# Designing a Minibinder Against Ribosomal Protein L17

The surface covered here is a strongly basic one: helices rich in lysine and arginine, with a few greasy side chains set between the charges. It belongs to 50S ribosomal protein L17 from the Microgenomates group, a protein of the large ribosomal subunit. The binder is a 66-residue minibinder that lays two helices on this surface.

Target sequence: MRHNIYGKHLGRTKNERTSLFKSLIGSLILHGSITTTQTKAKAIKGLTDKIITQAKNKQSFSSSFLTQKKVTDKLFNEVVPSLEKRKSGFTSIVKMGPRKGDNSMMVKMKLLMEEKKAKSKKKI

Starting design: NPQLEEEREDLIDKLYLLSDMRSGEIKQYREGKVSKKELKNYLKMVKSHMKKAIKELEEVEEAMNQ

Predicted complex (target, then binder):
């Protein structure tokens, strides 16, 4: 048998690595906030701001990146209108303290959404 | 140092995401869904983030070798 054990060098694929940050950005858009490590929040903050800017300008962005209909619907129908007057800095990051196990600093990252404009019904 | 290793892995993951974003926008341009100007602006943004992430990755890796 070769020294390579099948699957060891394939434990983390390109798709697995991209899936994490796609999921974090998607969840932030869909739910308005996420809890994650400080390093991950820092890593996605600039990208999140650019994605929102592109959506506000009605610019196309990669459909392969935010392909889930529920995420794109939330972005264009709720998030963009709620951030209409804000030109930059669409997120805040607040420290929550170290996570058990590895002591990673956990943060809550939130969209700084303005007051709702046209769709004020919350949930019925 | 576990914090440095997490930061390293996050920067690698970010570079993979940025590569995927670049490929996806090029595909949209080839399909006629994105103008040439929109593609150019998008690729400039992706390139800027990639350069920053590579520099940060080099700094983290140097710190890990201290």
């Amino acid at each position: 048998m070769r020294h390579n054990i099948y699957g060891k060098h394939l434990g983390r694929t390109k798709n697995e690595r991209t899936s994490l940050f796609k999921s974090l950005i998607g969840s932030l858009i869909l739910h308005g906030s996420i809890t994650t490590t400080q390093t991950k929040a820092k890593a996605i903050k600039g990208l999140t701001d650019k994605i929102i800017t592109q959506a506000k300008n009605k610019q196309s962005f990669s459909s392969s990146f935010l392909t889930q209909k529920k995420v794109t619907d939330k972005l264009f129908n709720e998030v963009v209108p709620s951030l209409e007057k804000r030109k930059s800095g669409f997120t805040s990051i607040v420290k929550m303290g170290p996570r058990k196990g590895d002591n990673s600093m956990m943060v809550k990252m939130k969209l700084l959404m303005e007051e709702k404009k046209a769709k004020s019904k919350k949930k019925i | 140092n576990p914090q440095l290793e997490e930061e390293r892995e996050d920067l690698i993951d970010k570079l993979y995401l940025l590569s995927d974003m670049r490929s996806g926008e090029i595909k949209q341009y080839r399909e006629g869904k994105v103008s040439k100007k929109e593609l150019k602006n998008y690729l400039k943004m992706v390139k800027s983030h990639m350069k920053k992430a590579i520099k940060e990755l080099e700094e983290v890796e140097e710190a890990m070798n201290q």

Both chains are numbered sequentially. On the target, the charges include R12, R17, K22, K40 and K50, and the apolar or aromatic patches include F21, A43, L47, F61 and F65. Binder helix 1 supplies most of the starting contacts, with acidic residues facing the basic ones and L17 and M21 reaching the greasy ones. Helix 2 adds Y42, M45 and H49.

All structures here are computed, and the effect of each mutation is inferred from a prediction model's score for the interface, not measured at the bench. Each mutant is compared with the parent, the best design up to that point; the starting design is the first parent.

## 1. I to L at position 12

Binder I12, on helix 1, packs against the target's R17. The mutation keeps the side chain apolar and the same size, changing only where it branches.

The mutant is inferior by the score, and the parent stands. The model gives no reliable pose for L12, so its contacts cannot be read. Side-chain shape may matter here, but the contacts do not show how.

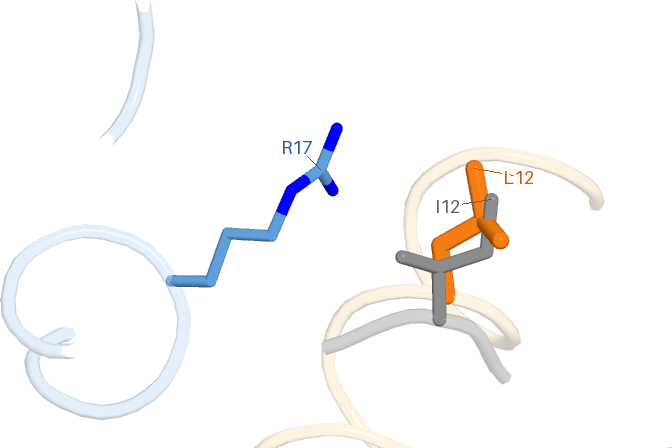
I to L at position 12 beside the target's R17, with the old side chain in gray, the new one in orange and the target in blue. Dashes in these pictures mark polar contacts in a single prediction; a bond that most other predictions lack is treated as absent in the text.

## 2. K to L at position 14

Binder K14, also on helix 1, packs on the target's F21 and A43, and its side chain hydrogen-bonds to the backbone of A43. Leucine can offer apolar contact but no hydrogen bond.

By the score this mutant is far inferior, so the parent is kept. No trustworthy pose emerges for L14. Loss of the polar contact at A43 is a plausible reason.

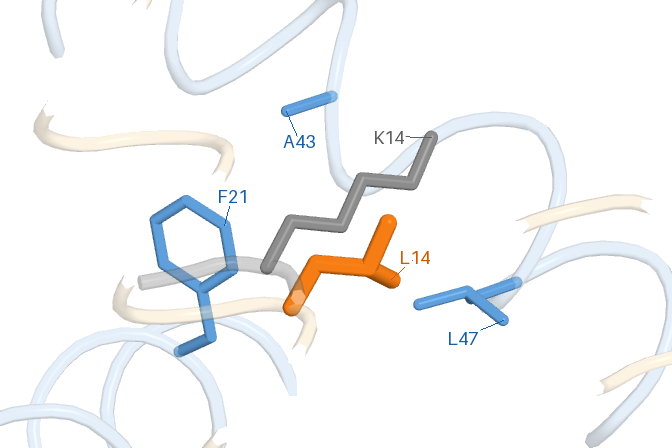
K to L at position 14, laid onto the parent's pose, near the target's F21, A43 and L47.

## 3. M to I at position 45

M45 sits on helix 2 of the binder and packs on the target's K50. Isoleucine is also apolar, but shorter and branched.

The score ranks the mutant inferior, and the parent carries on. Where I45 would settle is not predicted with confidence. Perhaps the shorter side chain reaches K50 less well.

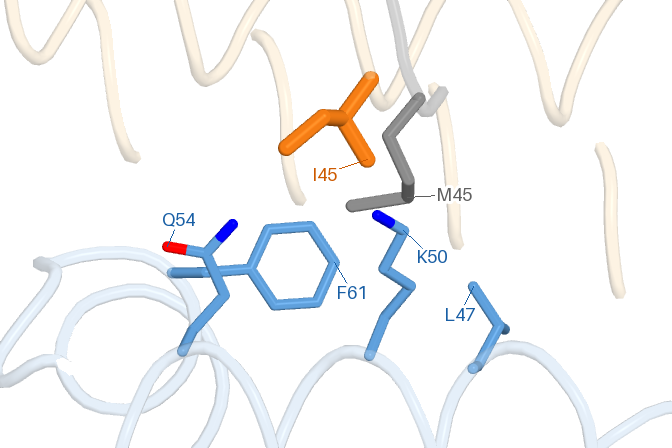
M to I at position 45, with the target's L47, K50, Q54 and F61.

## 4. D to E at position 20

On helix 1, binder D20 forms a salt bridge with the target's K22. Glutamate has the same charge on a longer side chain.

The mutant is on a par with the parent by the score, and the parent is retained. E20 keeps the salt bridge with K22 and adds a hydrogen bond to T18, while binder L17 now packs on T18 too. The preserved charge probably explains why so little changes.

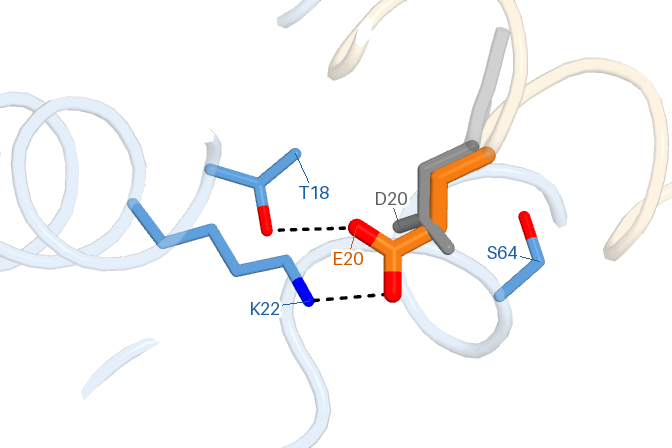
D to E at position 20, with the target's T18, K22 and S64.

## 5. D to Q at position 20

The same binder residue, D20, with its salt bridge to the target's K22, now becomes glutamine: still polar, but neutral.

This mutant is far inferior by the score, leaving the parent in place. The model commits to no pose for Q20. The likely reason is the lost negative charge, since a neutral side chain cannot form a salt bridge with K22.

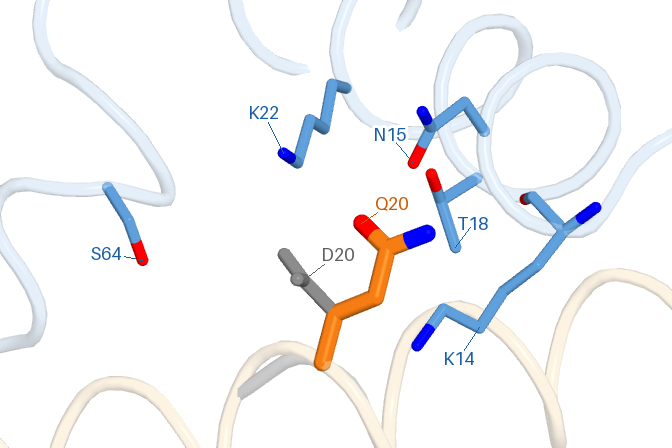
D to Q at position 20, laid onto the parent's pose, with the target's K14, N15, T18, K22 and S64.

## 6. D to A at position 20

Alanine goes further, removing both the charge and the polarity that D20 presents to the target's K22.

Again the mutant is far inferior by the score, and the parent remains. A20 has no dependable predicted contacts. Together with the glutamate and glutamine mutants, this suggests that negative charge is what matters at position 20.

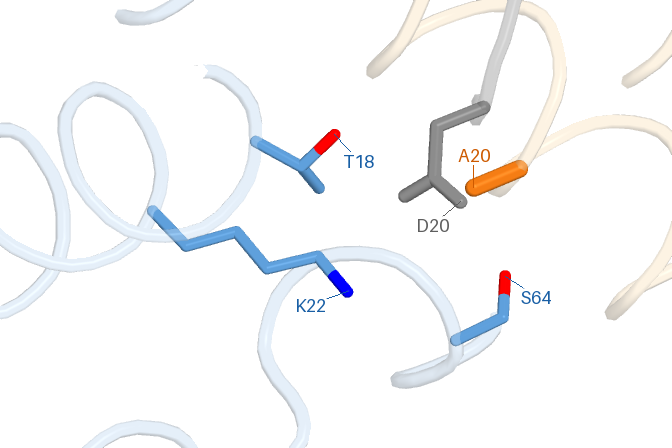
D to A at position 20, with the target's T18, K22 and S64.

## 7. K to R at position 33

K33 lies in the binder's loop and makes only marginal contact with the target's S60. Arginine keeps the positive charge.

The score barely separates mutant from parent, and the parent is kept. R33 makes no lasting contact with the target. A residue with so little at stake in the interface would be expected to tolerate a like-charged replacement.

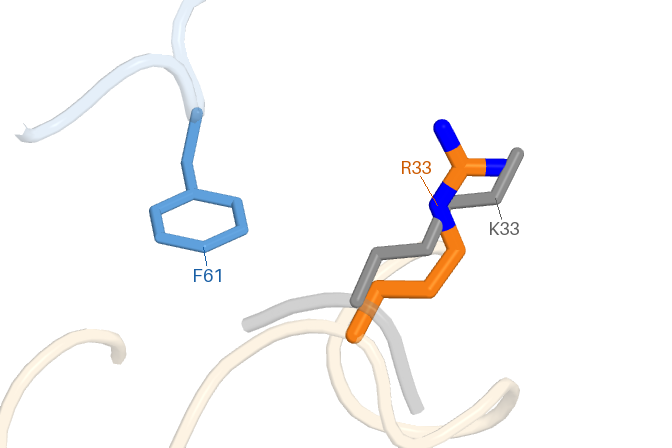
K to R at position 33, near the target's F61.

## 8. G to L at position 24

Binder G24, on helix 1, lies close to the target's S62 and S64 but makes only slight contact. Leucine puts a sizeable apolar side chain where there was none.

The mutant is far inferior by the score; the parent stays. L24 cannot be placed reliably. The added bulk may well be too much for a spot this close to the target.

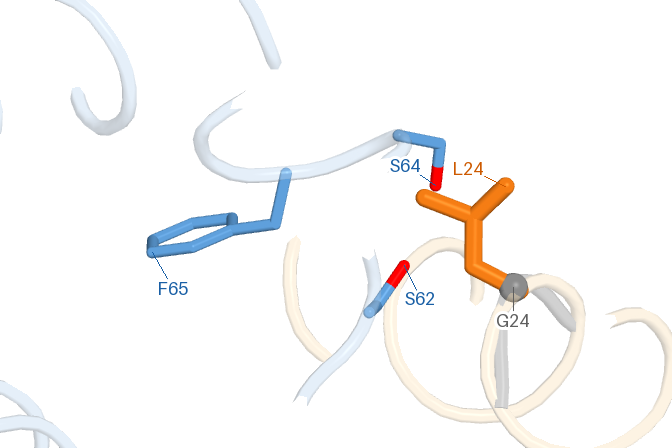
G to L at position 24, laid onto the parent's pose, with the target's S62, S64 and F65.

## 9. L to I at position 17

L17 is a central apolar residue of helix 1, packing on the target's F21, K22, L47 and F65. Isoleucine matches it in size and polarity but branches differently.

By the score the mutant is inferior, and the parent is unchanged. No firm pose is available for I17. With size and polarity conserved, shape is the remaining suspect.

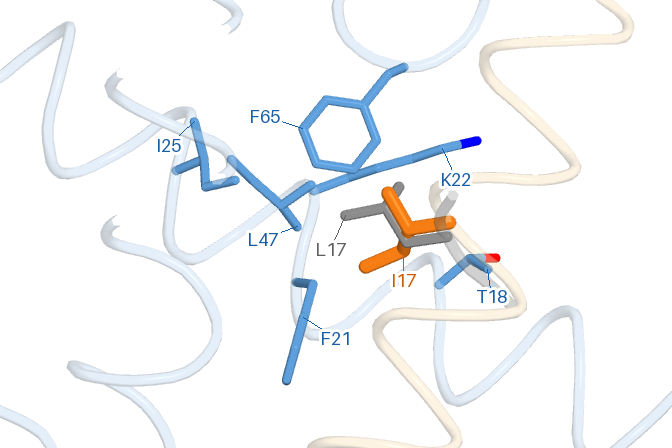
L to I at position 17, with the target's T18, F21, K22, I25, L47 and F65.

## 10. M to A at position 21 and Q to E at position 28

Two mutations on helix 1 come together. Binder M21 packs on the target's L47 and F65, and Q28 hydrogen-bonds to S63. The first trims an apolar side chain; the second adds a negative charge.

The double mutant is far inferior by the score, so the parent holds. Neither new residue has a confident placement. Lost apolar contact at position 21 could contribute, but the pair cannot be separated.

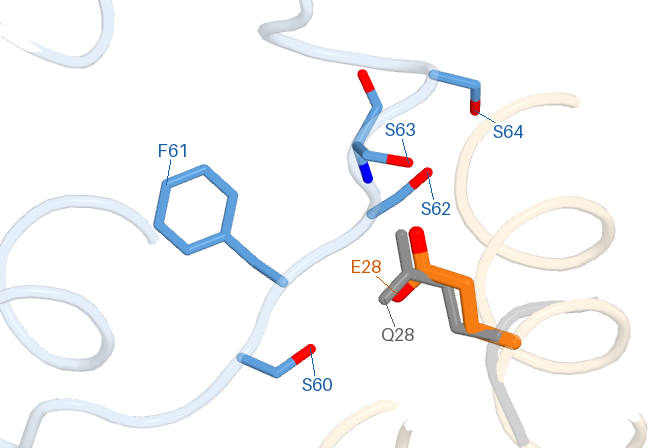
Q to E at position 28, laid onto the parent's pose, with the target's S60, F61, S62, S63 and S64.

## 11. E to Y at position 7 and M to K at position 45

Binder E7, on helix 1, only grazes the target's T39, while M45, on helix 2, packs on K50. Tyrosine replaces a negative charge with an aromatic ring, and lysine replaces an apolar side chain with a positive one.

The score places this mutant below the parent, which is inferior but not drastically so; the parent is kept. The model is unsure of both new side chains. Each mutation makes the binder more positive against a basic surface, a plausible shared reason, though neither is tested alone.

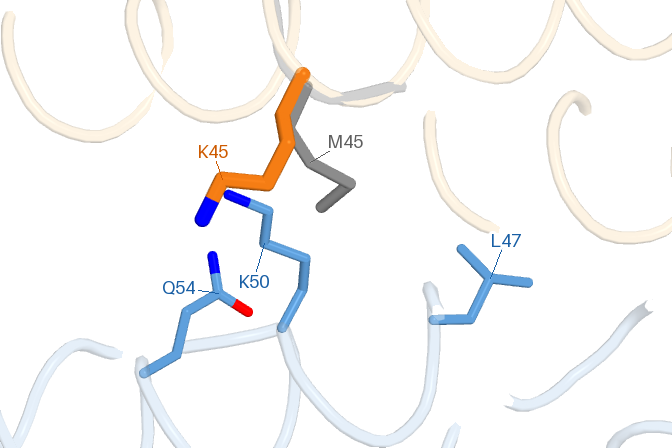
M to K at position 45, laid onto the parent's pose, with the target's L47, K50 and Q54.

## 12. D to E at position 10 and E to L at position 25

Binder D10 hydrogen-bonds to the target's T39 and both packs on and forms a salt bridge with K40. Further along helix 1, the side chain of E25 hydrogen-bonds to the backbone of S62. Glutamate lengthens the first side chain without changing its charge; leucine makes the second apolar.

This mutant is far inferior by the score, and the parent survives. Neither replacement is confidently posed. Which mutation does the harm remains open.

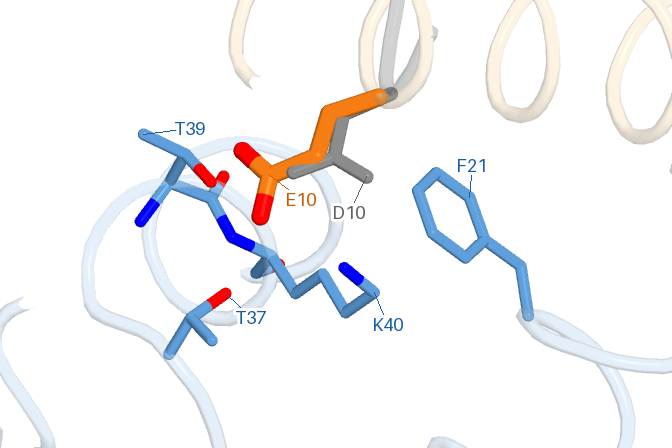
D to E at position 10, laid onto the parent's pose, with the target's F21, T37, T39 and K40.

## 13. E to A at position 25

Here E25 changes alone. Its side chain gives up the hydrogen bond to the backbone of the target's S62 and becomes a small apolar one.

The mutant is superior by the score and becomes the new parent. A25 packs on F61, and binder K14 now also packs on L47. A small apolar side chain seems to suit the neighborhood of F61 better than a charged one.

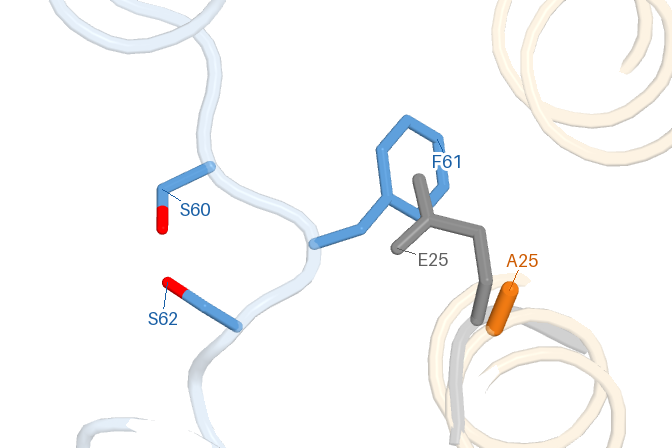
E to A at position 25, with the target's S60, F61 and S62.

## 14. K to L at position 14 and K to E at position 47

In the new parent, binder K14 packs on the target's F21, A43 and L47 and hydrogen-bonds to the backbone of A43. K47, on helix 2, has no steady contact with the target. Leucine makes position 14 apolar, and glutamate reverses the charge at position 47.

The double mutant is superior by the score and is the parent from here on. L14 packs on F21 and A43; E47 still touches nothing steadily. Apolar contact may favor L14, and negative charge may suit the basic target, but the gain cannot be assigned. The first K to L mutant at position 14 was made without either A25 or E47.

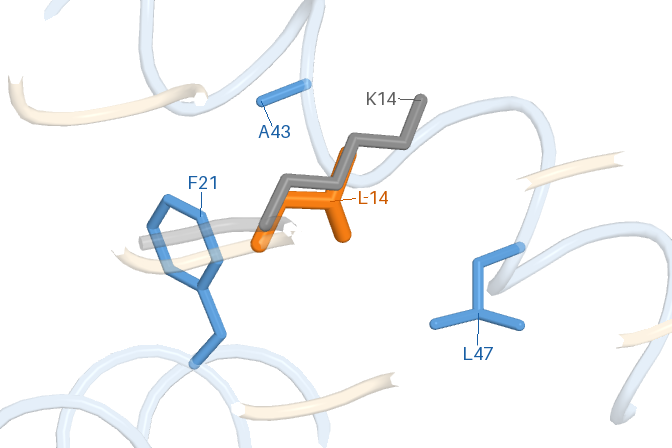
K to L at position 14, with the target's F21, A43 and L47.

## 15. L to I at position 14

The parent's L14 packs on the target's F21 and A43. Isoleucine is equally apolar, with a different branching pattern.

By the score the mutant is far inferior, and the parent is retained. I14 packs on the same two residues. Elsewhere, D10 loses its hydrogen bond to T39, while Q28 gains packing on F61. The contacts at position 14 do not account for so large a drop.

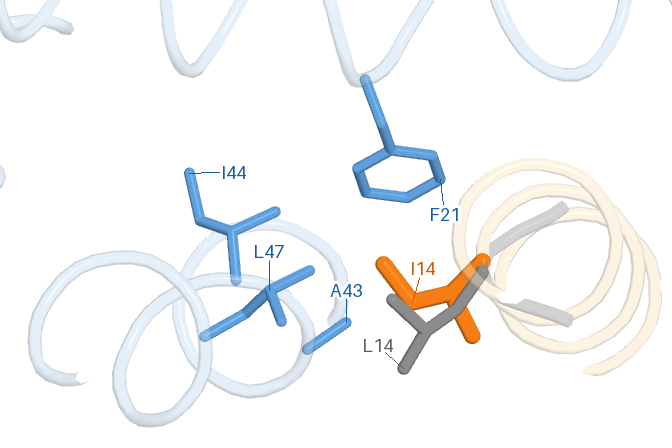
L to I at position 14, with the target's F21, A43, I44 and L47.

## 16. Y to N at position 42

Binder Y42, on helix 2, packs on the target's Q54 and F61. Asparagine is smaller, polar and not aromatic.

The mutant is far superior by the score, and it replaces the parent. N42 keeps its packing on F61 but not on Q54. M21 gains packing on F61 and S62, and L17 on L47, while L18 loses L47. The smaller side chain may leave room for M21 at F61.

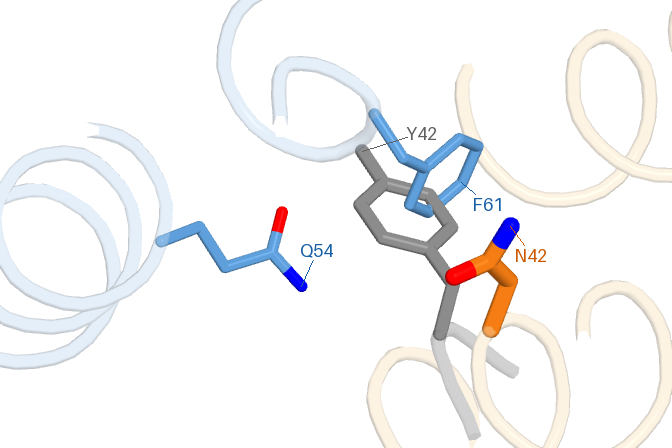
Y to N at position 42, with the target's Q54 and F61.

## 17. E to Y at position 9

E9, on helix 1, forms salt bridges with the target's R12 and R17. Tyrosine brings an aromatic ring but no negative charge.

This mutant is far inferior by the score, so the parent is kept. Y9 finds no steady contact on the target, and the packing of I12 on R17 and of H49 on K50 disappears as well. Losing the charge that faces two arginines is the likely cause.

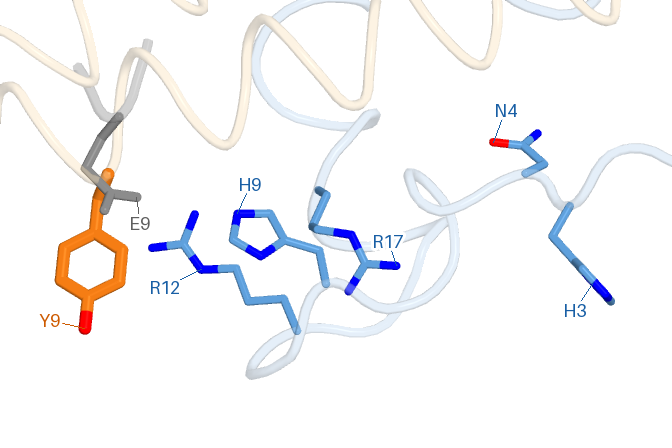
E to Y at position 9, with the target's H3, N4, H9, R12 and R17.

## The best design

The best design overall is the Y to N mutant at position 42, which also carries A25, L14 and E47. It is far superior to the starting design by the score, and its predicted interface is confident.

Final design: NPQLEEEREDLIDLLYLLSDMRSGAIKQYREGKVSKKELKNNLKMVESHMKKAIKELEEVEEAMNQ

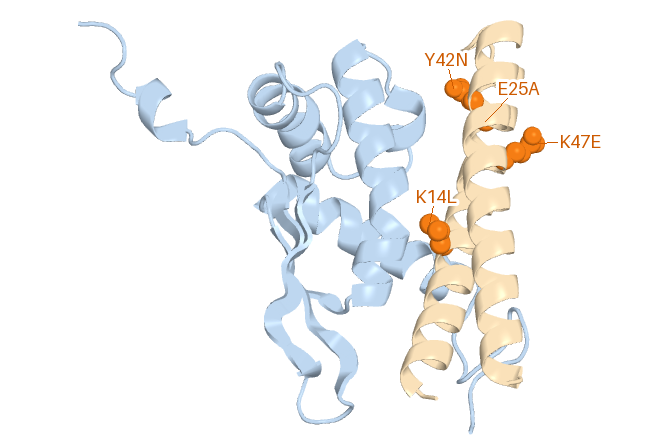
The whole final complex, with the target in pale blue, the binder in pale orange and the side chains that differ from the start as orange spheres.

## What this target wants from a binder

The predictions favor a helix 1 whose acidic residues meet the target's basic ones. In the final model E6 and D10 pair with K40, E7 with K42, E9 and D13 with R12 and R17, and D20 with K22. The evidence is clearest at position 20, where glutamate holds level while glutamine and alanine fall far behind, and at position 9, where tyrosine does. Keep negative charge at both.

Between the charges, the interface wants apolar side chains of the right shape. Leucine is favored over isoleucine at positions 14 and 17, and isoleucine over leucine at 12. Lysine or leucine at position 14 depends on context, because leucine scores well only alongside A25 and E47. Methionine is preferred to isoleucine at position 45; lysine there is doubtful, having been tried only with a second mutation. M21 is worth keeping for its packing on L47, F61, S62 and F65, though its loss was never tested alone.

Near F61, modest side chains do best: alanine at position 25 and asparagine at position 42. Avoid bulk at position 24, and be wary of leucine at 25, which failed only in combination. Position 33, at the margin, accepts lysine or arginine about equally. These are preferences of a model, and only experiment can show whether the design binds.